# Designing a minibinder against a DUF3293 domain-containing protein

The target was a DUF3293 domain-containing protein from Elstera.

Target sequence: MLPPLPDPLRDAWSATRYMFAARGALYEARVGQISPAISRFLTEQSVEAGVFLSAFNPGLPAPGDAMTEMYPQLTPTENAARLEMLWGELGQRGGRWFPHVGLPDDPAWPPEEGAFILEDANTDILGLARHLRQRAYTRIVRNQPAILELVPLAQE

Starting binder sequence: DIDKIFEEVYEKFEEEIDKSDNPEEVILDFLEILHQLLKKLDDDDDDDDDDDRVKLRLFYLQFLRYALELFGSDFAKRFLRR

Co-folded model of the target and the binder:
Amino acid sequence: MLPPLPDPLRDAWSATRYMFAARGALYEARVGQISPAISRFLTEQSVEAGVFLSAFNPGLPAPGDAMTEMYPQLTPTENAARLEMLWGELGQRGGRWFPHVGLPDDPAWPPEEGAFILEDANTDILGLARHLRQRAYTRIVRNQPAILELVPLAQE
Amino acid sequence: DIDKIFEEVYEKFEEEIDKSDNPEEVILDFLEILHQLLKKLDDDDDDDDDDDRVKLRLFYLQFLRYALELFGSDFAKRFLRR
Repeated sequence: MLPPLPDPLRDAWSATRYMFAARGALYEARVGQISPAISRFLTEQSVEAGVFLSAFNPGLPAPGDAMTEMYPQLTPTENAARLEMLWGELGQRGGRWFPHVGLPDDPAWPPEEGAFILEDANTDILGLARHLRQRAYTRIVRNQPAILELVPLAQE
Repeated sequence: DIDKIFEEVYEKFEEEIDKSDNPEEVILDFLEILHQLLKKLDDDDDDDDDDDRVKLRLFYLQFLRYALELFGSDFAKRFLRR
């Protein structure tokens, strides 16, 4: 059973600018707000939704590591390796995705890098987030406020 | 307007890629220029404009993604670990 999301993390992730770049244009979203620019982009791409997924700093412990604290702070080198892993996985799976940076309003929280991933019929966001051991990601549904979604435990 | 500048630079980049017999060289030139600009911003220690630094980083990552798609992960790995 996962413990509840700590308030400081929920606050930081909810007070973050989620940005991606496509064809030289920059796009931005915030949890709880509608982004008209991203909604138009999704419409142009013929999809209903996309997801901001960080590669940095996993929230979940490694499998079999019952005594490891959640939310380890990784070094810049470790986080760069995780970005390489995410982008490599996305390249192998195909589909459409774009580079992403999340910038928290509170400077005590450093920026994180990842991908904005379009949800096509074969896109498995939940599986990818679990593979990266991320606790949450931010979903943009066309013309709806952005939502911070928690990743549930995988069950047999 | 930095957002407009990025759009114009990207359009020029796509034109240069389409025209080039050696698109790897075009991408390497752009990545190196952007990498040096990012290093200069990091060294400047200016607290006033974290927004421009993040936007430039995101713009740089866009070219890195392009390189990954054109030339595969071995090419792009040289820049992701920097």

All structures and binding outcomes here are computed predictions, with no experimental measurement behind them.

## Trial 1

With arginine 65 changed to serine in its third helix, the binder was predicted to underperform the starting design. The arginine had lain against target Trp87, Trp97 and Pro99 and hydrogen-bonded to the Trp97 backbone. In a shifted pose, serine bonded to the backbone of target Gly24 instead, and the binder's first helix lost contacts. Serine was probably too short to reach the tryptophans.

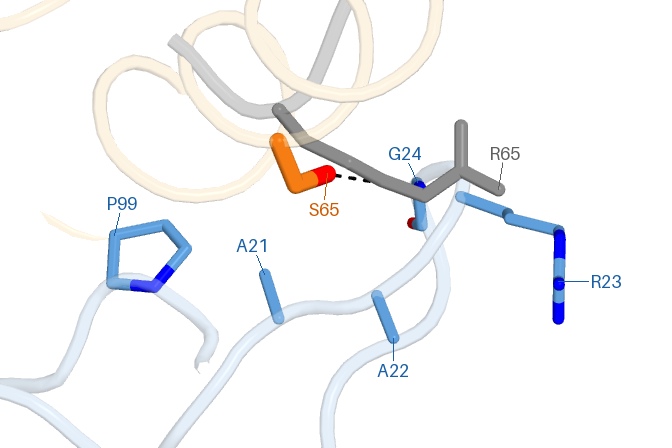
Arginine 65 to serine, with the old binder laid onto the new pose near target Ala21 to Gly24 and Pro99 (old side chain gray, new orange, target blue). These views use one predicted model apiece and draw its polar contacts as dashes; some don't hold up in repeat predictions, and the text doesn't count them.

## Trial 2

Under valine 54 to alanine and leucine 68 to methionine, the modelled interface became stronger. Alanine kept only target Leu103, giving up Met19 and Val101, while methionine met target Trp87 and Trp97 as leucine had. Its flexible, sulfur-bearing chain may have suited those rings, but the contacts did not explain the gain. Both mutations were kept.

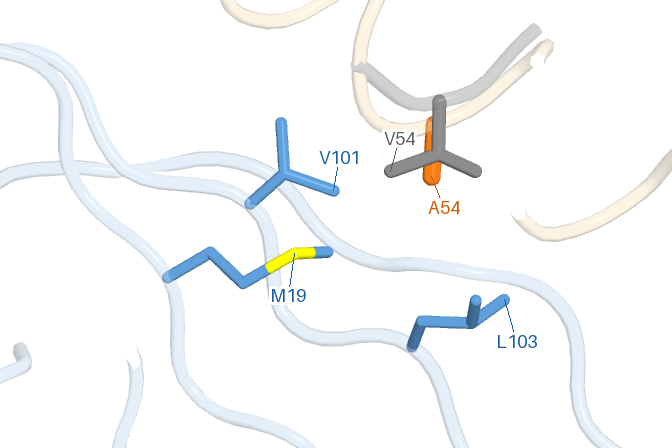
Valine 54 to alanine, beside target Met19, Val101 and Leu103.

## Trial 3

Changing arginine 65 to leucine brought a large loss of predicted affinity. No reliable pose emerged. Hydrophobicity alone apparently could not replace arginine, whose long chain and flat, charged tip suited target Trp87 and Trp97.

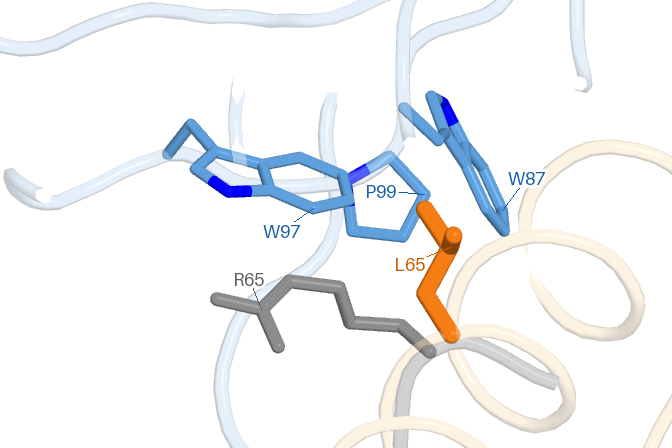
Arginine 65 to leucine, laid onto the earlier pose by target Trp87, Trp97 and Pro99.

## Trial 4

The variant with leucine 58 to tryptophan and glutamine 62 to phenylalanine looked, by prediction, far worse than the best design so far. It could not be placed with confidence. Leu58 had nestled among target Met19 to Ala21, Leu26 and Pro99 to Val101, and Gln62 had bonded to the backbone of target Arg23 and Gly24. Either new ring may have been too bulky.

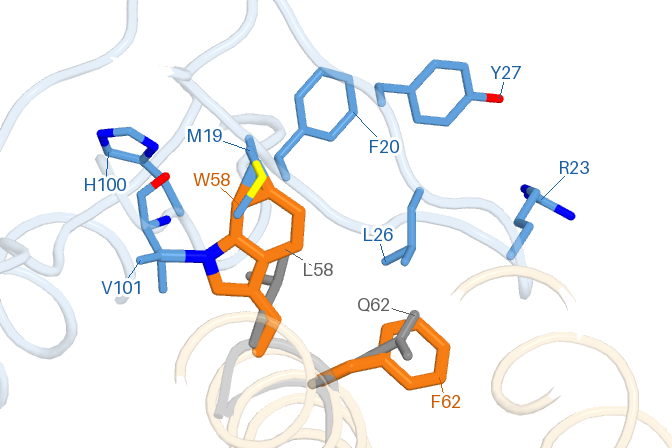
Leucine 58 to tryptophan and glutamine 62 to phenylalanine, near target Met19, Arg23, Leu26 and Val101.

## Trial 5

When arginine 57 to lysine and lysine 77 to glutamate were introduced, predicted binding weakened. Lys57 preserved the salt bridge to target Glu113. In the fourth helix, however, Glu77 replaced a salt bridge to target Glu84 with a meeting of like charges, the likelier cause.

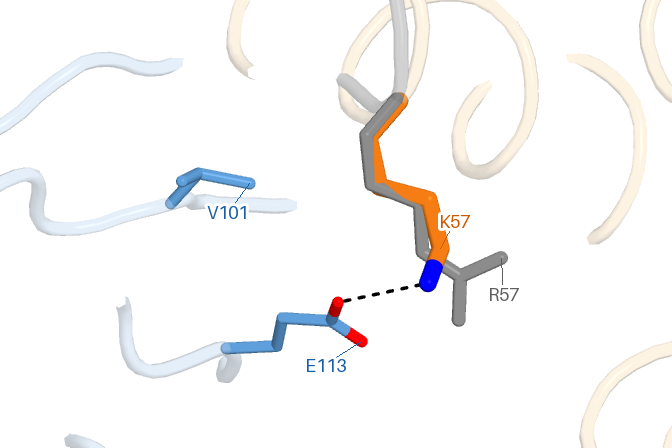
Arginine 57 to lysine, beside target Val101 and Glu113.

## Trial 6

Under glutamate 14 to isoleucine, arginine 57 to lysine and glutamine 62 to leucine, predicted affinity hardly moved. Position 14 lost its salt bridge to target Arg23, and position 62 traded its backbone hydrogen bonds for nonpolar contact with target Ala21 and Pro99. Lys57 again paired with target Glu113, suggesting that either positive residue could serve. None of the mutations was kept.

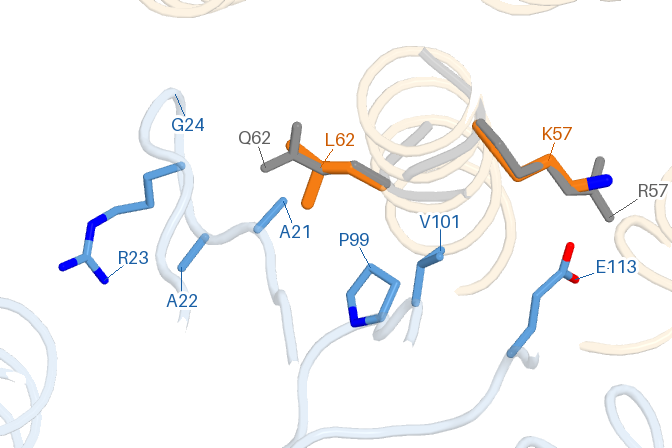
Glutamine 62 to leucine and arginine 57 to lysine, near target Ala21 to Gly24, Pro99 and Glu113.

## Trial 7

With glutamine 62 to serine and arginine 81 to asparagine, the binder was predicted to roughly match the best design so far. Ser62 only grazed target Ala21 and Pro99, while Asn81 exchanged a salt bridge with target Glu84 for a hydrogen bond to target Thr77. New contacts from binder Asp3 and Phe6 may have compensated. Neither mutation was retained.

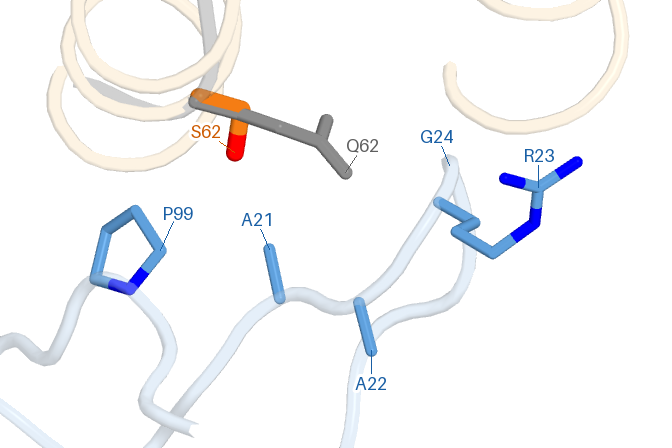
Glutamine 62 to serine, beside target Ala21 to Gly24 and Pro99.

## Trial 8

Under phenylalanine 6 to glutamine, lysine 55 to arginine and leucine 80 to isoleucine, the computed interface became weaker. Gln6 merely brushed target Leu26, where the ring had rested, and Arg55 remained a positive charge near target Arg17. Ile80 touched target Ala80 in place of Leu83. Poorer hydrophobic packing at either end of the binder was a plausible cause.

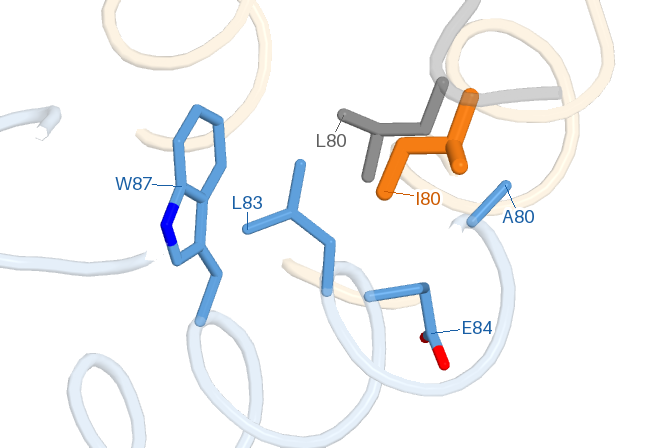
Leucine 80 to isoleucine, beside target Ala80, Leu83, Glu84 and Trp87.

## Trial 9

Changing serine 73 to methionine gave a gain in predicted affinity. Serine had made no lasting contact, whereas methionine reached from the fourth helix to target Glu84 and Trp87. The longer, nonpolar chain probably covered more of this target helix. The mutation was carried forward.

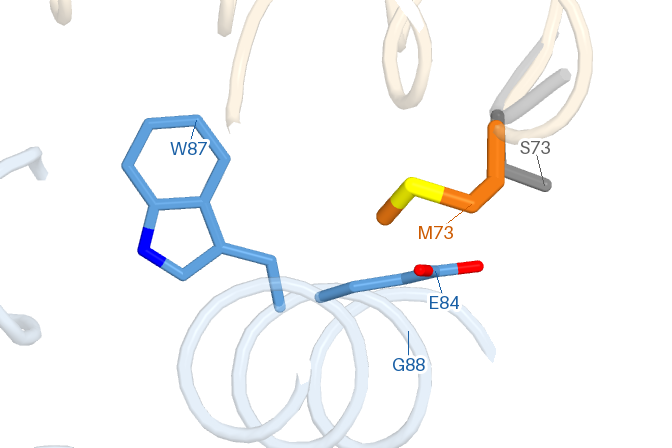
Serine 73 to methionine, beside target Glu84, Trp87 and Gly88.

## Trial 10

The variant with glutamate 7 to leucine, tyrosine 10 to tryptophan and aspartate 50 to arginine looked better in prediction than the best design so far. Leu7 added target Gly24 to its contact with Ala25, and Trp10 lay on target Arg23 and Gly24 as tyrosine had. Where aspartate had skimmed target Leu103, Arg50 packed against Leu103 and Pro107 and bonded to the backbone of Pro104 and Trp109. Arginine's reach and hydrogen-bond donors plausibly suited this acidic loop, though its share of the gain was not isolated. All three were kept.

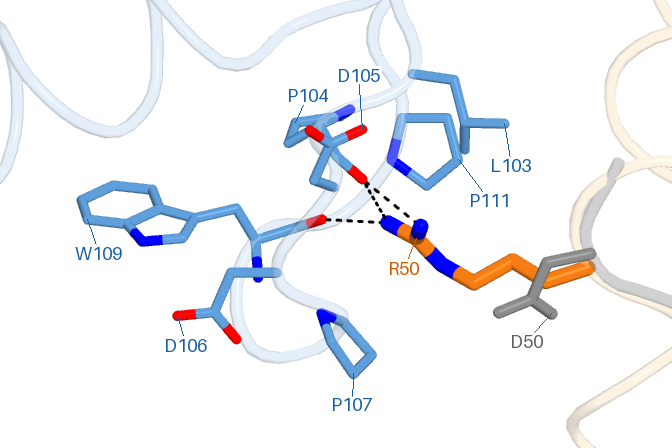
Aspartate 50 to arginine, beside target Leu103 to Pro107, Trp109 and Pro111.

## Trial 11

When leucine 7 to methionine and leucine 61 to lysine were introduced, predicted binding stayed about the same. Met7 sat more loosely against target Gly24 and Ala25. Lys61 retained contact with target Trp87 and Pro99, presumably through its hydrocarbon stem, and formed a salt bridge with Glu113. The effects may have cancelled, and neither mutation was adopted.

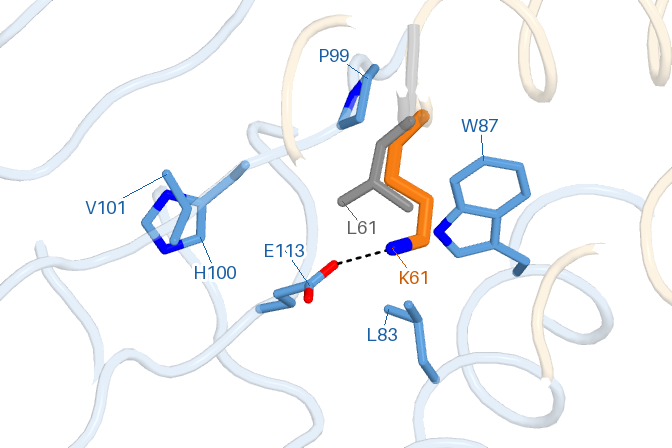
Leucine 61 to lysine, near target Trp87, Pro99 and Glu113.

## Trial 12

Under arginine 50 to methionine and leucine 61 to tryptophan, predicted affinity fell sharply. Met50 touched only target Leu103 and lost the loop hydrogen bonds. Trp61 additionally reached target Leu83, but binder Ala54, Leu58 and Gln62 each lost a contact, suggesting that the ring displaced the third helix.

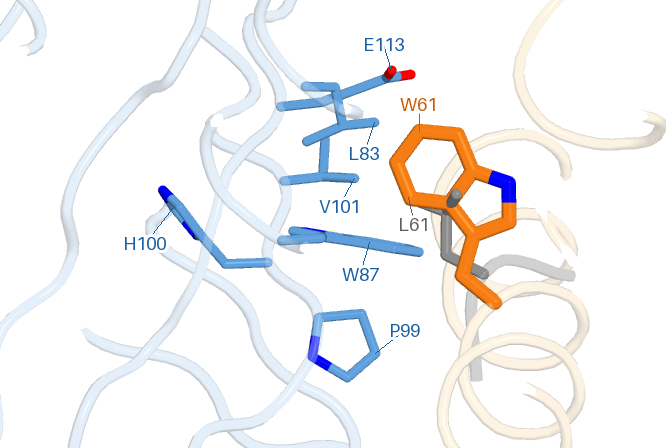
Leucine 61 to tryptophan, near target Leu83, Trp87, Pro99 and Glu113.

## Trial 13

With arginine 50 to valine and arginine 65 to isoleucine, the binder was predicted to underperform the best design so far. Val50 retained only target Leu103, while Ile65 still met target Trp87, Trp97 and Pro99. Neither side chain could donate the hydrogen bonds that the arginines had made to the target backbone, which probably mattered.

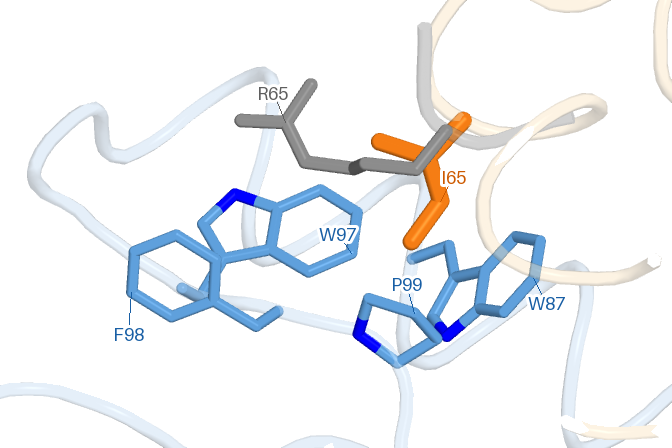
Arginine 65 to isoleucine, beside target Trp87 and Trp97 to Pro99.

## Trial 14

Under glutamine 62 to alanine and phenylalanine 79 to histidine, the modelled interface became neither stronger nor weaker. Position 79 made no steady target contact in either form. Ala62 gave up hydrogen bonds to target Ala22, Arg23 and Gly24, which, as in trials 6 and 7, appeared dispensable. Neither mutation was kept.

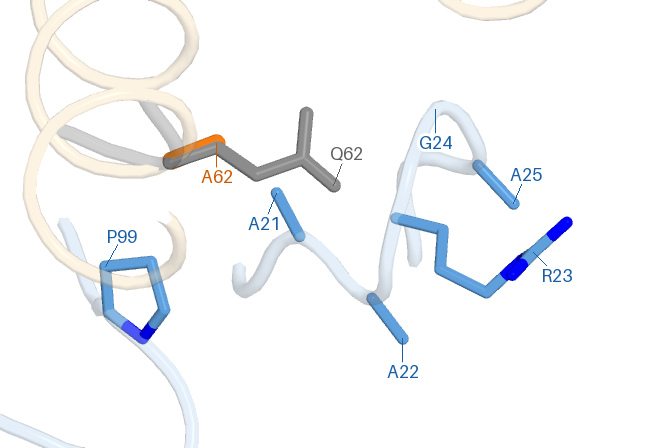
Glutamine 62 to alanine, beside target Ala21 to Ala25 and Pro99.

## Trial 15

Changing phenylalanine 6 to tryptophan and arginine 50 to aspartate brought a loss of predicted affinity. Despite its size, Trp6 made only glancing contact with target Gly24 and Leu26. Asp50 lost the loop hydrogen bonds and may also have been repelled by target Asp105 and Asp106.

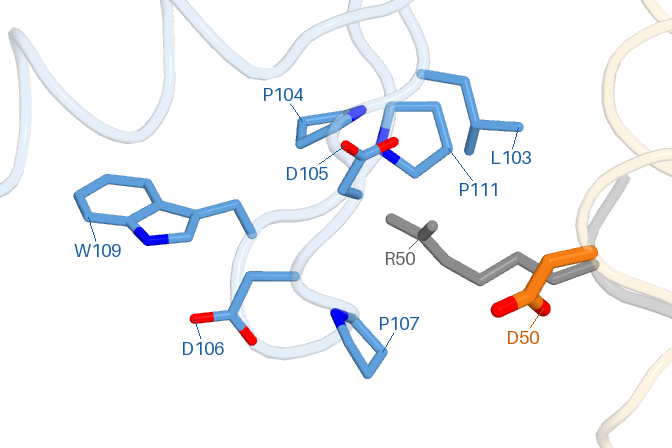
Arginine 50 to aspartate, beside target Leu103 to Pro107, Trp109 and Pro111.

## Trial 16

The variant with leucine 64 to isoleucine and alanine 67 to glycine looked, by prediction, better than the best design so far. Ile64 rested on target Trp87 as leucine had, and position 67 had no steady target contact before or after. The contacts left the gain unexplained. Both mutations were carried forward.

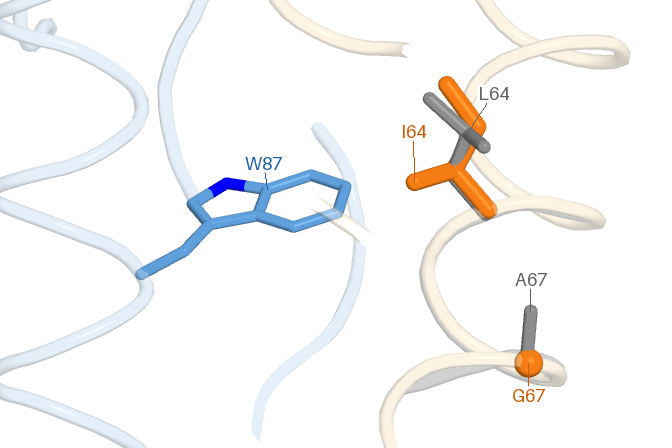
Leucine 64 to isoleucine and alanine 67 to glycine, with target Trp87.

## Trial 17

When leucine 61 to tyrosine and leucine 80 to glutamate were introduced, predicted binding weakened. Tyr61 reached target Leu83 and hydrogen-bonded to Glu113, but binder Ala54, Arg57 and Leu58 lost contacts, recalling the tryptophan variant of trial 12. Glu80 abandoned leucine's contacts with target Leu83, Glu84 and Trp87, perhaps because its charge suited neither a greasy patch nor an acidic neighbor.

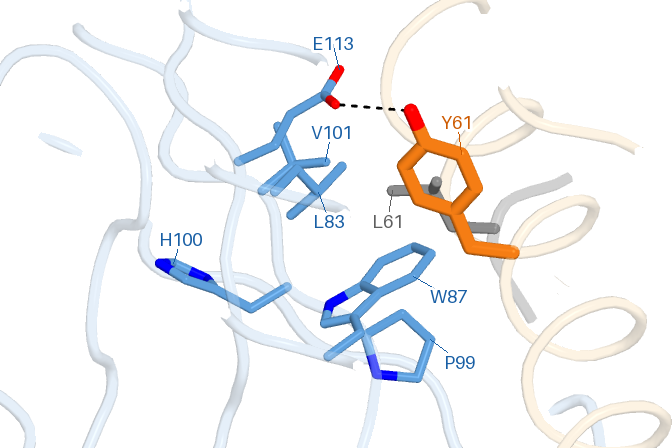
Leucine 61 to tyrosine, near target Leu83, Trp87, Pro99 and Glu113.

## The final design and what the target wants

The best design overall came from trial 16 and combined the mutations of trials 2, 9, 10 and 16. Its interface was modelled with confidence, and it was predicted to bind far better than the starting design.

Final binder sequence: DIDKIFLEVWEKFEEEIDKSDNPEEVILDFLEILHQLLKKLDDDDDDDDRDDRAKLRLFYLQFIRYGMELFGMDFAKRFLRR

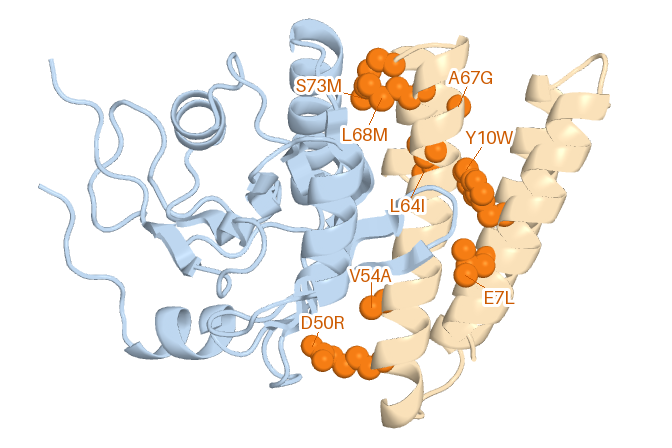
The final complex, with the target pale blue, the binder pale orange and the side chains that differ from the start as orange spheres.

The predictions favored a nonpolar center of moderately sized side chains, with binder Leu58 on the target's strands and Leu61, Ile64, Met68, Met73 and Leu80 around target Trp87. In the first helix, Phe6, Leu7 and Trp10 covered target Arg23 to Leu26.

They also favored two binder arginines bonded to the target backbone, Arg65 at Trp97 and Arg50 at the loop around Pro107. Every replacement of either belonged to a poorer variant. Positive residues at binder positions 57 and 77 complemented target Glu113 and Glu84, while position 62 appeared to tolerate leucine, serine or alanine.

The features to avoid, inferred mostly from combined mutations, were aromatic rings at binder positions 58, 61 and 62, acidic residues at 50, 77 and 80, and glutamine or tryptophan in place of Phe6.